Substitutions in a nanobody against UPF0250 protein KDI19_15805

The target is UPF0250 protein KDI19_15805, from Gammaproteobacteria.

Target sequence: MTTTPRIEFPCDYPVKVIAEAEEGLLHEVVSIAQRHDPTLVMTRVTERMSRNGAYNAITIQLWATGEGQLQRLFEELKECQAVRMVL

Starting nanobody, numbered sequentially: QVQLVESGGGLVQPGGSLRLSCAASGFTFEIDQMAWFRQAPGKEREGVSWLNLKIGITTYVDSVKDRFTISRHNANNTVYLQMNMLKPEDTAIYYCAAIAFDDDEDDLSIIEYWGQGTQVTVSS

In silico complex, binder last:
Amino acid sequence: MTTTPRIEFPCDYPVKVIAEAEEGLLHEVVSIAQRHDPTLVMTRVTERMSRNGAYNAITIQLWATGEGQLQRLFEELKECQAVRMVL
Amino acid sequence: QVQLVESGGGLVQPGGSLRLSCAASGFTFEIDQMAWFRQAPGKEREGVSWLNLKIGITTYVDSVKDRFTISRHNANNTVYLQMNMLKPEDTAIYYCAAIAFDDDEDDLSIIEYWGQGTQVTVSS
């Protein structure tokens, strides 16, 4: 038997994408996220590089409307070659 | 000391099922994600399934969707991978991983812990 923590939808959810630095990655990630949240604009997206330059962290403040939405978004983001992790 | 111990691998015929377990112990901080990866002979290690421990969302690589299920036991920090309708291409060493994302104010770090792996062989 398993129990999974729940969140209440709708909500703002900070999706974190951790990836190797790659030209065009930010555009690709934002395009994917916009298909799942049409309200997403660039002011809700931030990008940080790790101190040693090994990877980038892209944070998207997503309007999360359902579990299925997040599942599909996470799966699509993981298909990007440079993406190491989606949280 | 952090430990991840996988079990449940073995030899099974095509169409069969196996349930892998990953017992996690020794963590003194929150883990953000548990995952299963696999590595077939001569291939790169690939992700199979992920469980977000904070919100409970599960995701899968397309090749195992609707056949594999990741789950957890809340009380024991044990994560499972139920593998149904197994195919020869599922043959691989399966690894459990625990991942923490440390977003310190001045630095970002990813901390990954890996088990030793358990062999799954699907053959007639």
């Amino acid at each position: 038997m398993t129990t999974t923590p729940r969140i209440e939808f709708p909500c703002d959810y900070p999706v974190k994408v951790i990836a190797e630095a790659e030209e065009g990655l930010l555009h690709e990630v934002v395009s994917i996220a916009q298909r799942h949240d049409p309200t997403l604009v660039m002011t809700r997206v931030t990008e940080r590089m790790s101190r040693n330059g090994a990877y980038n962290a892209i944070t998207i403040q997503l309007w999360a409307t359902g579990e299925g939405q997040l599942q599909r978004l996470f799966e699509e983001l993981k298909e990007c070659q440079a993406v190491r992790m989606v949280l | 000391q952090v430990q991840l111990v996988e079990s449940g691998g073995g030899l099974v015929q095509p169409g069969g099922s196996l349930r892998l377990s990953c017992a996690a112990s020794g963590f003194t901080f929150e883990i953000d994600q548990m995952a299963w990866f696999r590595q077939a002979p001569g291939k790169e290690r690939e992700g199979v399934s992920w469980l977000n421990l904070k919100i409970g969302i599960t995701t899968y690589v397309d090749s195992v969707k609707d056949r594999f299920t990741i789950s957890r036991h809340n009380a024991n920090n044990t994560v499972y991978l139920q593998m149904n309708m197994l195919k020869p291409e599922d043959t691989a060493i399966y690894y459990c991983a625990a991942i923490a994302f440390d977003d310190d104010e001045d630095d970002l770090s990813i901390i990954e812990y890996w088990g030793q792996g358990t062999q799954v062989t699907v053959s007639s």

All structures and binding outcomes here are computer predictions, not measurements.

Binder T58 hydrogen-bonds through its backbone to target Q71, and binder F101 rests against target K16, I18 and L87. What does T58I+F101V do to engagement?

Prediction: Probably no change, so the starting design remains the running best. The backbone bond survives, V101 keeps only target L87, and binder L108 loses target R48. The ring at 101 seems dispensable, at least in this pairing.

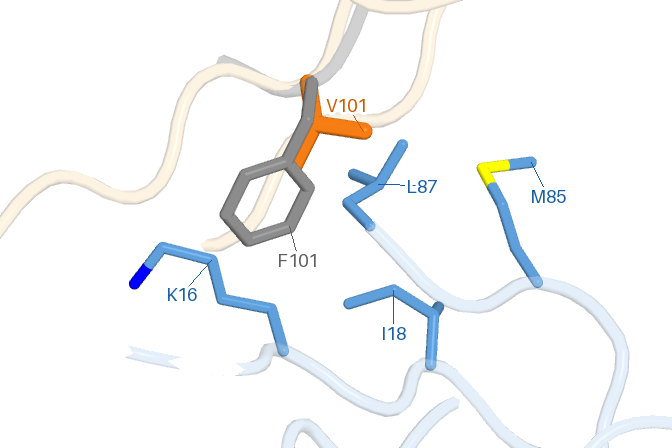
F101V by target K16, I18, M85 and L87, with the old side chain gray, the new orange and target residues blue. These views use one predicted model apiece and draw its polar contacts as dashes; the discussion ignores those that don't recur across predictions.

Binder I57 lies against target E67, L70 and Q71 on a helix, while binder D107 hydrogen-bonds to target R51's backbone. Should I expect I57H+D107E to leave binding intact, or change it?

Prediction: Change it, much for the worse. The variant cannot be placed reliably. A polar ring may suit the helix poorly, or glutamate may overreach the backbone.

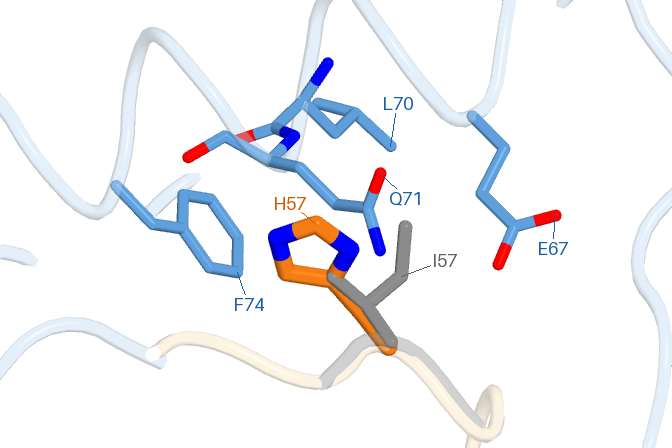
I57H overlaid on the earlier pose, by target E67, L70, Q71 and F74.

Binder I55 touches target I7 and Y13, and binder I57 meets the helix. Does I55F+I57Y bind better or worse than the running best?

Prediction: Worse; modelled binding drops steeply. No dependable arrangement emerges. One or both rings may be too bulky for the space.

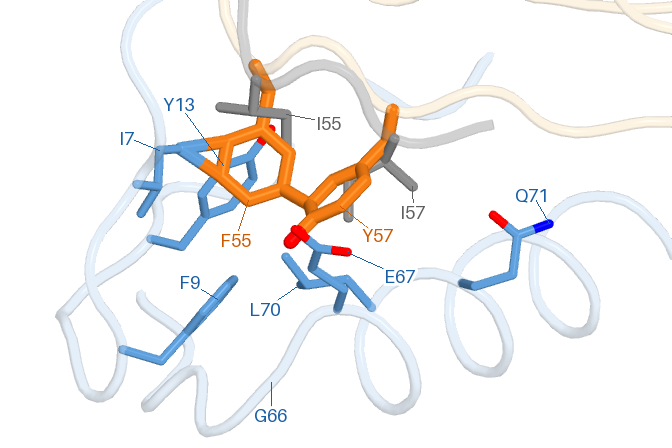
I55F+I57Y among target I7, Y13, E67, L70 and Q71.

Binder I110 contacts target I18 and Y55, away from binder I57's helix patch. How does I57N+I110L affect the bound state?

Prediction: It is greatly destabilised, with no trustworthy geometry. Asparagine plausibly sacrifices hydrophobic contact, though the reshaped side chain at 110 could contribute.

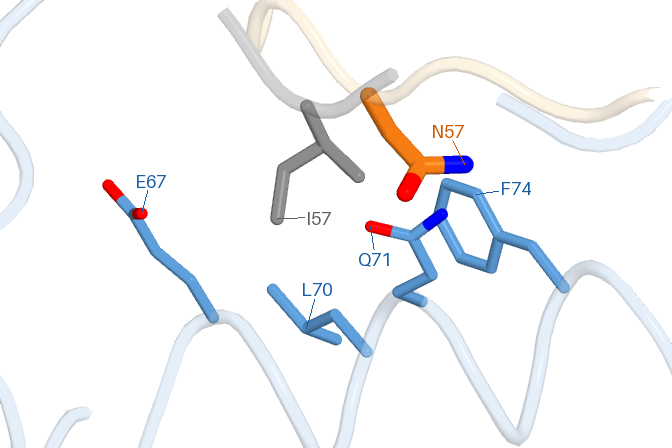
I57N by target E67, L70, Q71 and F74.

Binder D32, in CDR1, only grazes target L87. What follows for engagement from D32N?

Prediction: Probably no change, and it is not kept. N32 settles against L87 while binder T59 loses target F74, perhaps an even trade.

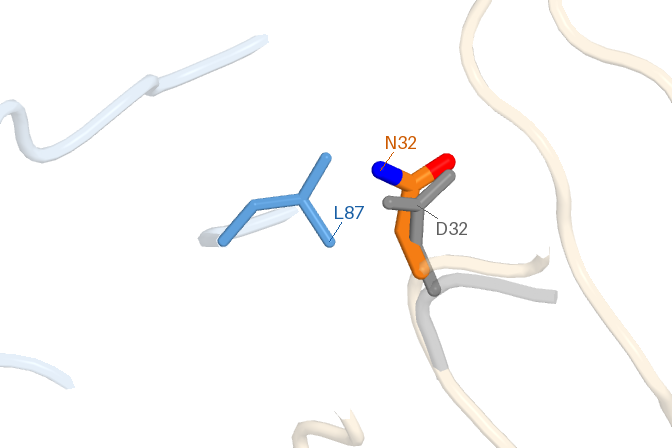
D32N beside target L87.

Binder W50 leans on target K78, and binder L108 on target R48, S50 and A57. Does W50L+L108E preserve binding or alter it?

Prediction: Expected binding becomes far weaker, and the nanobody's placement is uncertain. Removing a broad ring or putting charge into a packed site could each be responsible.

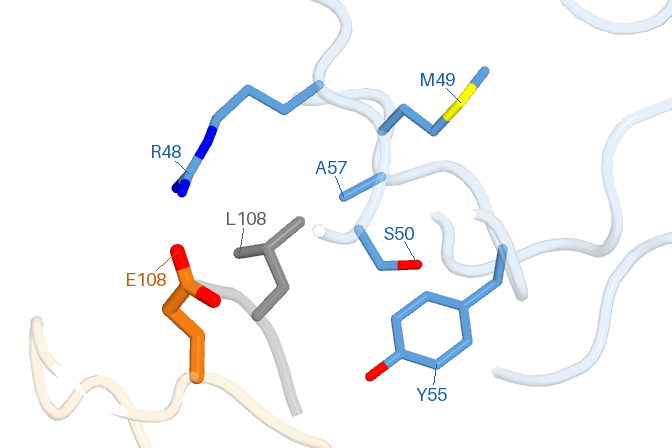
L108E overlaid on the earlier pose, by target R48, M49, S50, Y55 and A57.

Binder Q33 hydrogen-bonds to target V86's backbone and touches target L87. If I order Q33E, should I expect better or worse binding?

Prediction: Better; computed binding improves, making this the running best. E33 exchanges those contacts for a salt bridge with target K78. Glutamate is nearly glutamine's shape, so its negative charge probably explains the gain.

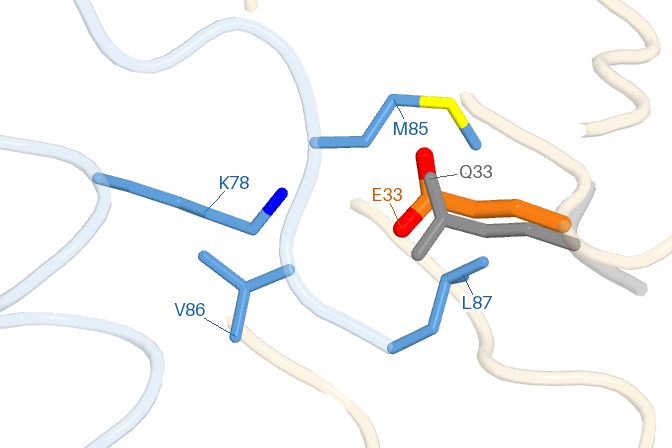
Q33E among target K78, M85, V86 and L87.

Binder D32 now rests on target L87, and binder D107 both touches target R51 and bonds to its backbone. What is the impact of D32S+D107Y on the bound state?

Prediction: It is strongly destabilised. S32 keeps L87 and binder I55 gains target F74, but Y107 merely brushes target R48. Losing R51 is the likelier cause, although neither substitution is tested alone.

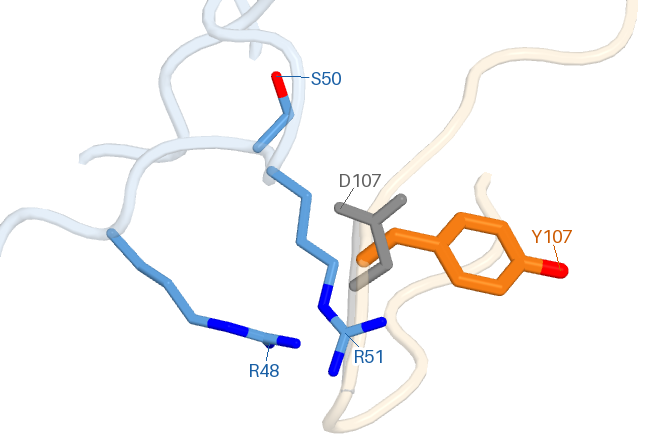
D107Y near target R48, S50 and R51.

Binder W50 sits against target K78, while binder K54 hardly reaches target P5. How does engagement respond to W50D+K54M?

Prediction: Probably much weaker engagement. D50 forms a salt bridge with K78, and M54 finds no lasting partner. Binder I57 loses target E67, and binder Y60 loses its backbone bond to target E75. A charge pair may be a poor replacement for tryptophan's bulk.

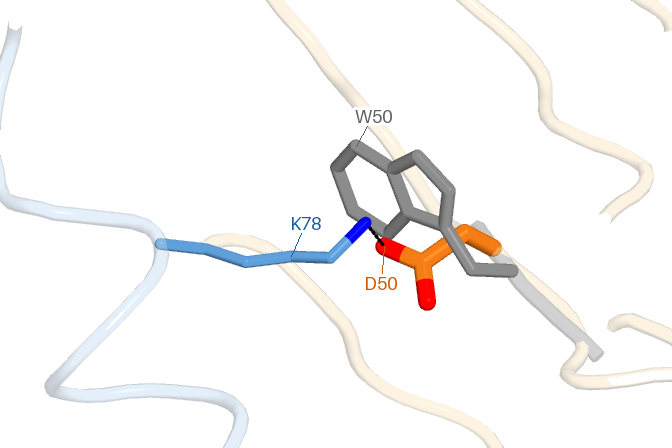
W50D beside target K78.

Binder I57 now contacts target E67, L70, Q71 and F74. Will I57L leave binding as it is?

Prediction: Modelled binding changes for the better, and I57L joins Q33E in the running best. Leucine touches the same residues, so the contacts alone do not explain this. Its different branching may fit the helix more comfortably.

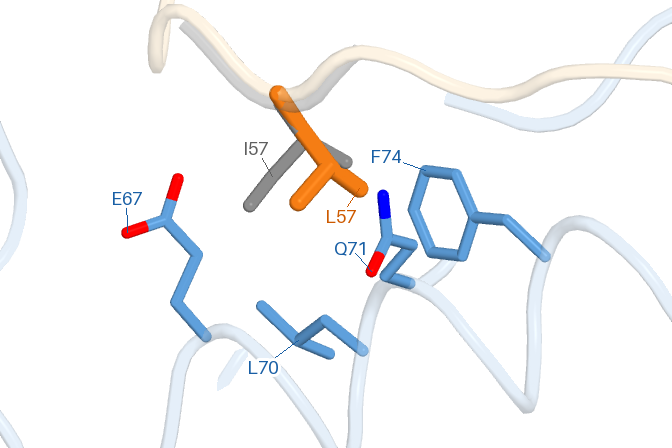
I57L by target E67, L70, Q71 and F74.

Binder L57 occupies that patch, and binder L108 lies along target R48, M49 and S50. Is L57Y+L108T a better or worse binder than the running best?

Prediction: Far worse in expected binding, with no reliable placement. Tyrosine may again crowd the helix, while the smaller threonine could leave a gap.

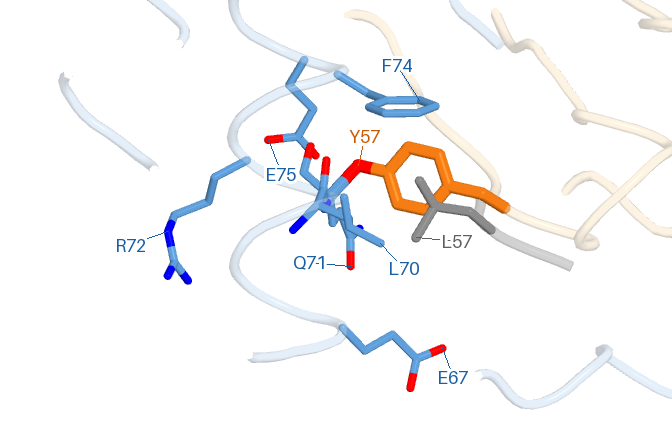
L57Y near target E67, L70, Q71, F74 and E75.

Binder D32 still touches target L87. How would you characterise the effect of D32N on the bound state in this background?

Prediction: It is destabilised. N32 retains L87, but binder F101 loses target M85, suggesting an indirect effect. A substitution that was neutral earlier need not stay neutral as the design changes.

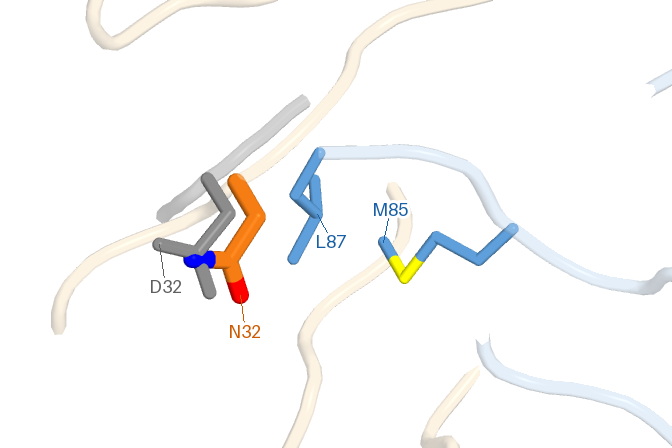
D32N near target M85 and L87.

Binder A100, in CDR3, skims target M85. What consequence does A100L have for engagement?

Prediction: Probably none, and the running best stands. Leucine also only skims M85, so its extra bulk apparently adds little useful contact.

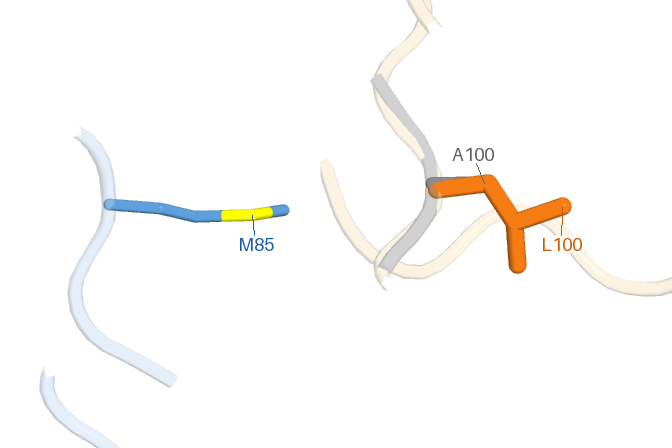
A100L beside target M85.

Binder L53 has no consistent target partner, and binder D103 forms a salt bridge with target R48. Should L53I+D103E leave binding intact, or change it?

Prediction: Change it, for the better; both substitutions enter the running best. I53's backbone hydrogen-bonds to target R6, and E103 bridges target K16 as well as R48. Binder D107 gains a backbone bond to R48, though binder R72 approaches the likewise positive R6. Glutamate's longer reach may help, but the credit cannot be divided.

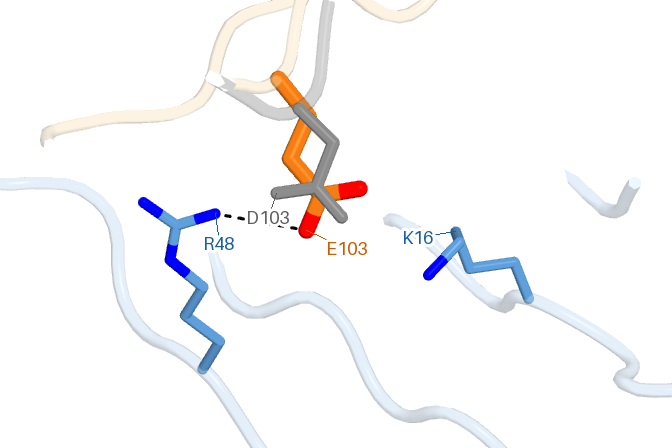
D103E with target K16 and R48.

Binder L57 still nestles against target E67, L70, Q71 and F74. Would L57R bind better or worse?

Prediction: Worse; computed binding falls sharply. The nanobody shifts, leaving R57 in glancing contact with target R84. Binder I53 and Y60 lose their backbone bonds, and binder T59 loses target Q71. Despite the acidic E67, this patch seems to need a compact hydrophobic side chain.

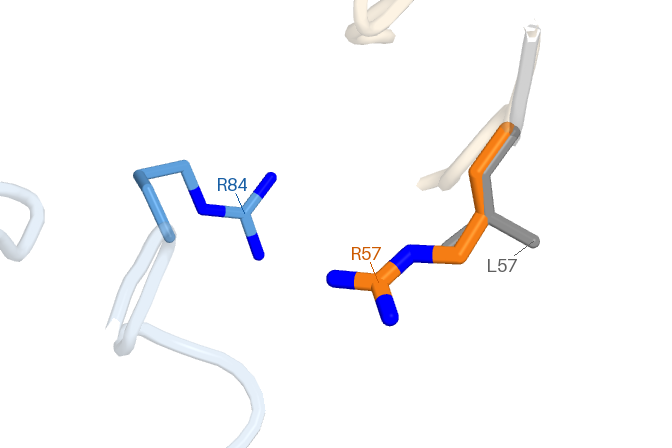
L57R near target R84, with the old binder overlaid on the new pose.

Binder W50 continues to press against target K78. What does W50Q do to the bound state?

Prediction: It is greatly destabilised. Q50 touches and hydrogen-bonds to K78, yet binder I53 and R72 part from target R6, and binder T59 from target Q71. This lone substitution suggests that tryptophan's broad ring supports the surrounding interface in a way a polar bond cannot.

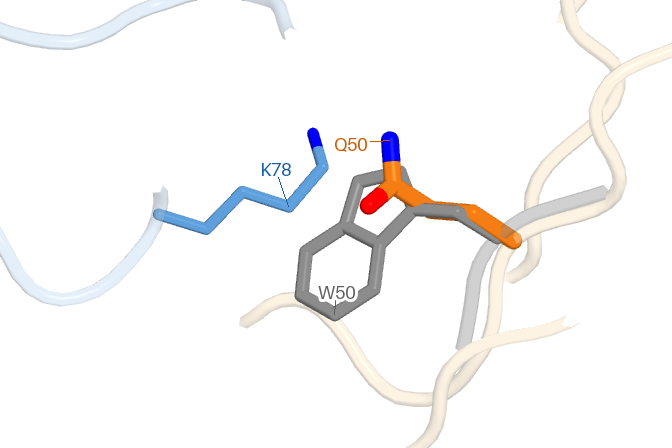
W50Q beside target K78.

Binder N52 makes only faint contact with target Y13, F74 and L87. What should N52V mean for engagement?

Prediction: Probably no change, so it is not carried forward. V52 fits against F74 and L87, binder E33 gains target M85, and binder H73 gains target M1. The contacts do not explain why these additions bring no benefit.

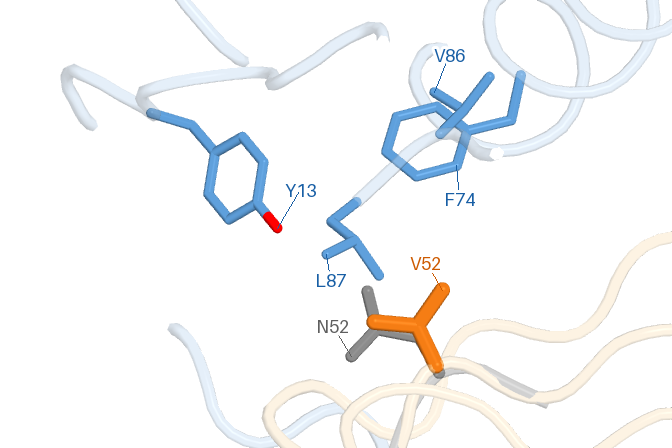
N52V among target Y13, F74, V86 and L87.

The overall best design is Q33E+L53I+I57L+D103E, with a confidently modelled interface and far better predicted binding than the start.

Final sequence: QVQLVESGGGLVQPGGSLRLSCAASGFTFEIDEMAWFRQAPGKEREGVSWLNIKIGLTTYVDSVKDRFTISRHNANNTVYLQMNMLKPEDTAIYYCAAIAFDEDEDDLSIIEYWGQGTQVTVSS

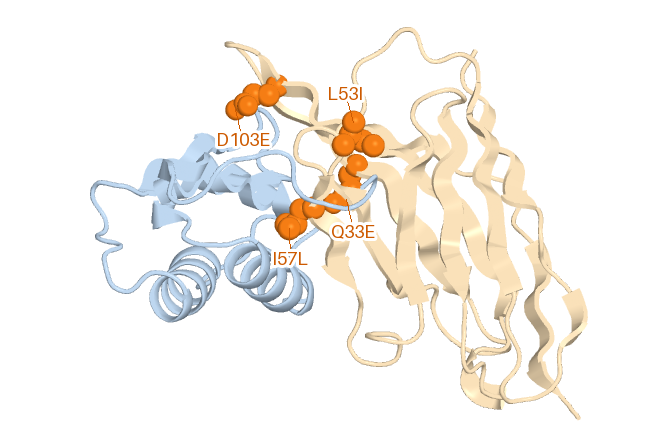
The final complex, with the target pale blue, the binder pale orange and the substituted side chains as orange spheres.

Along the target's helix, the predictions favor a branched hydrophobic residue at binder position 57, with leucine ahead of isoleucine, and both W50 and E33 against target K78. Nearby, the best design uses I53 and I55 to meet the target loop at R6 and I7.

On the target's strands, they favor a CDR3 that mixes acidic and hydrophobic side chains. Binder E103 pairs with target K16 and R48, and the untested E112 with target R84. Binder D107 holds target R51's backbone, while binder L108 and I110 supply packing. Support for positions 53, 55, 103, 107, 108 and 110 is less direct, since each changes only alongside another.

The predictions argue against arginine at 57 and, less cleanly, polar or aromatic residues there. They also disfavor trading W50 for a smaller residue, even one that makes a new bond to target K78.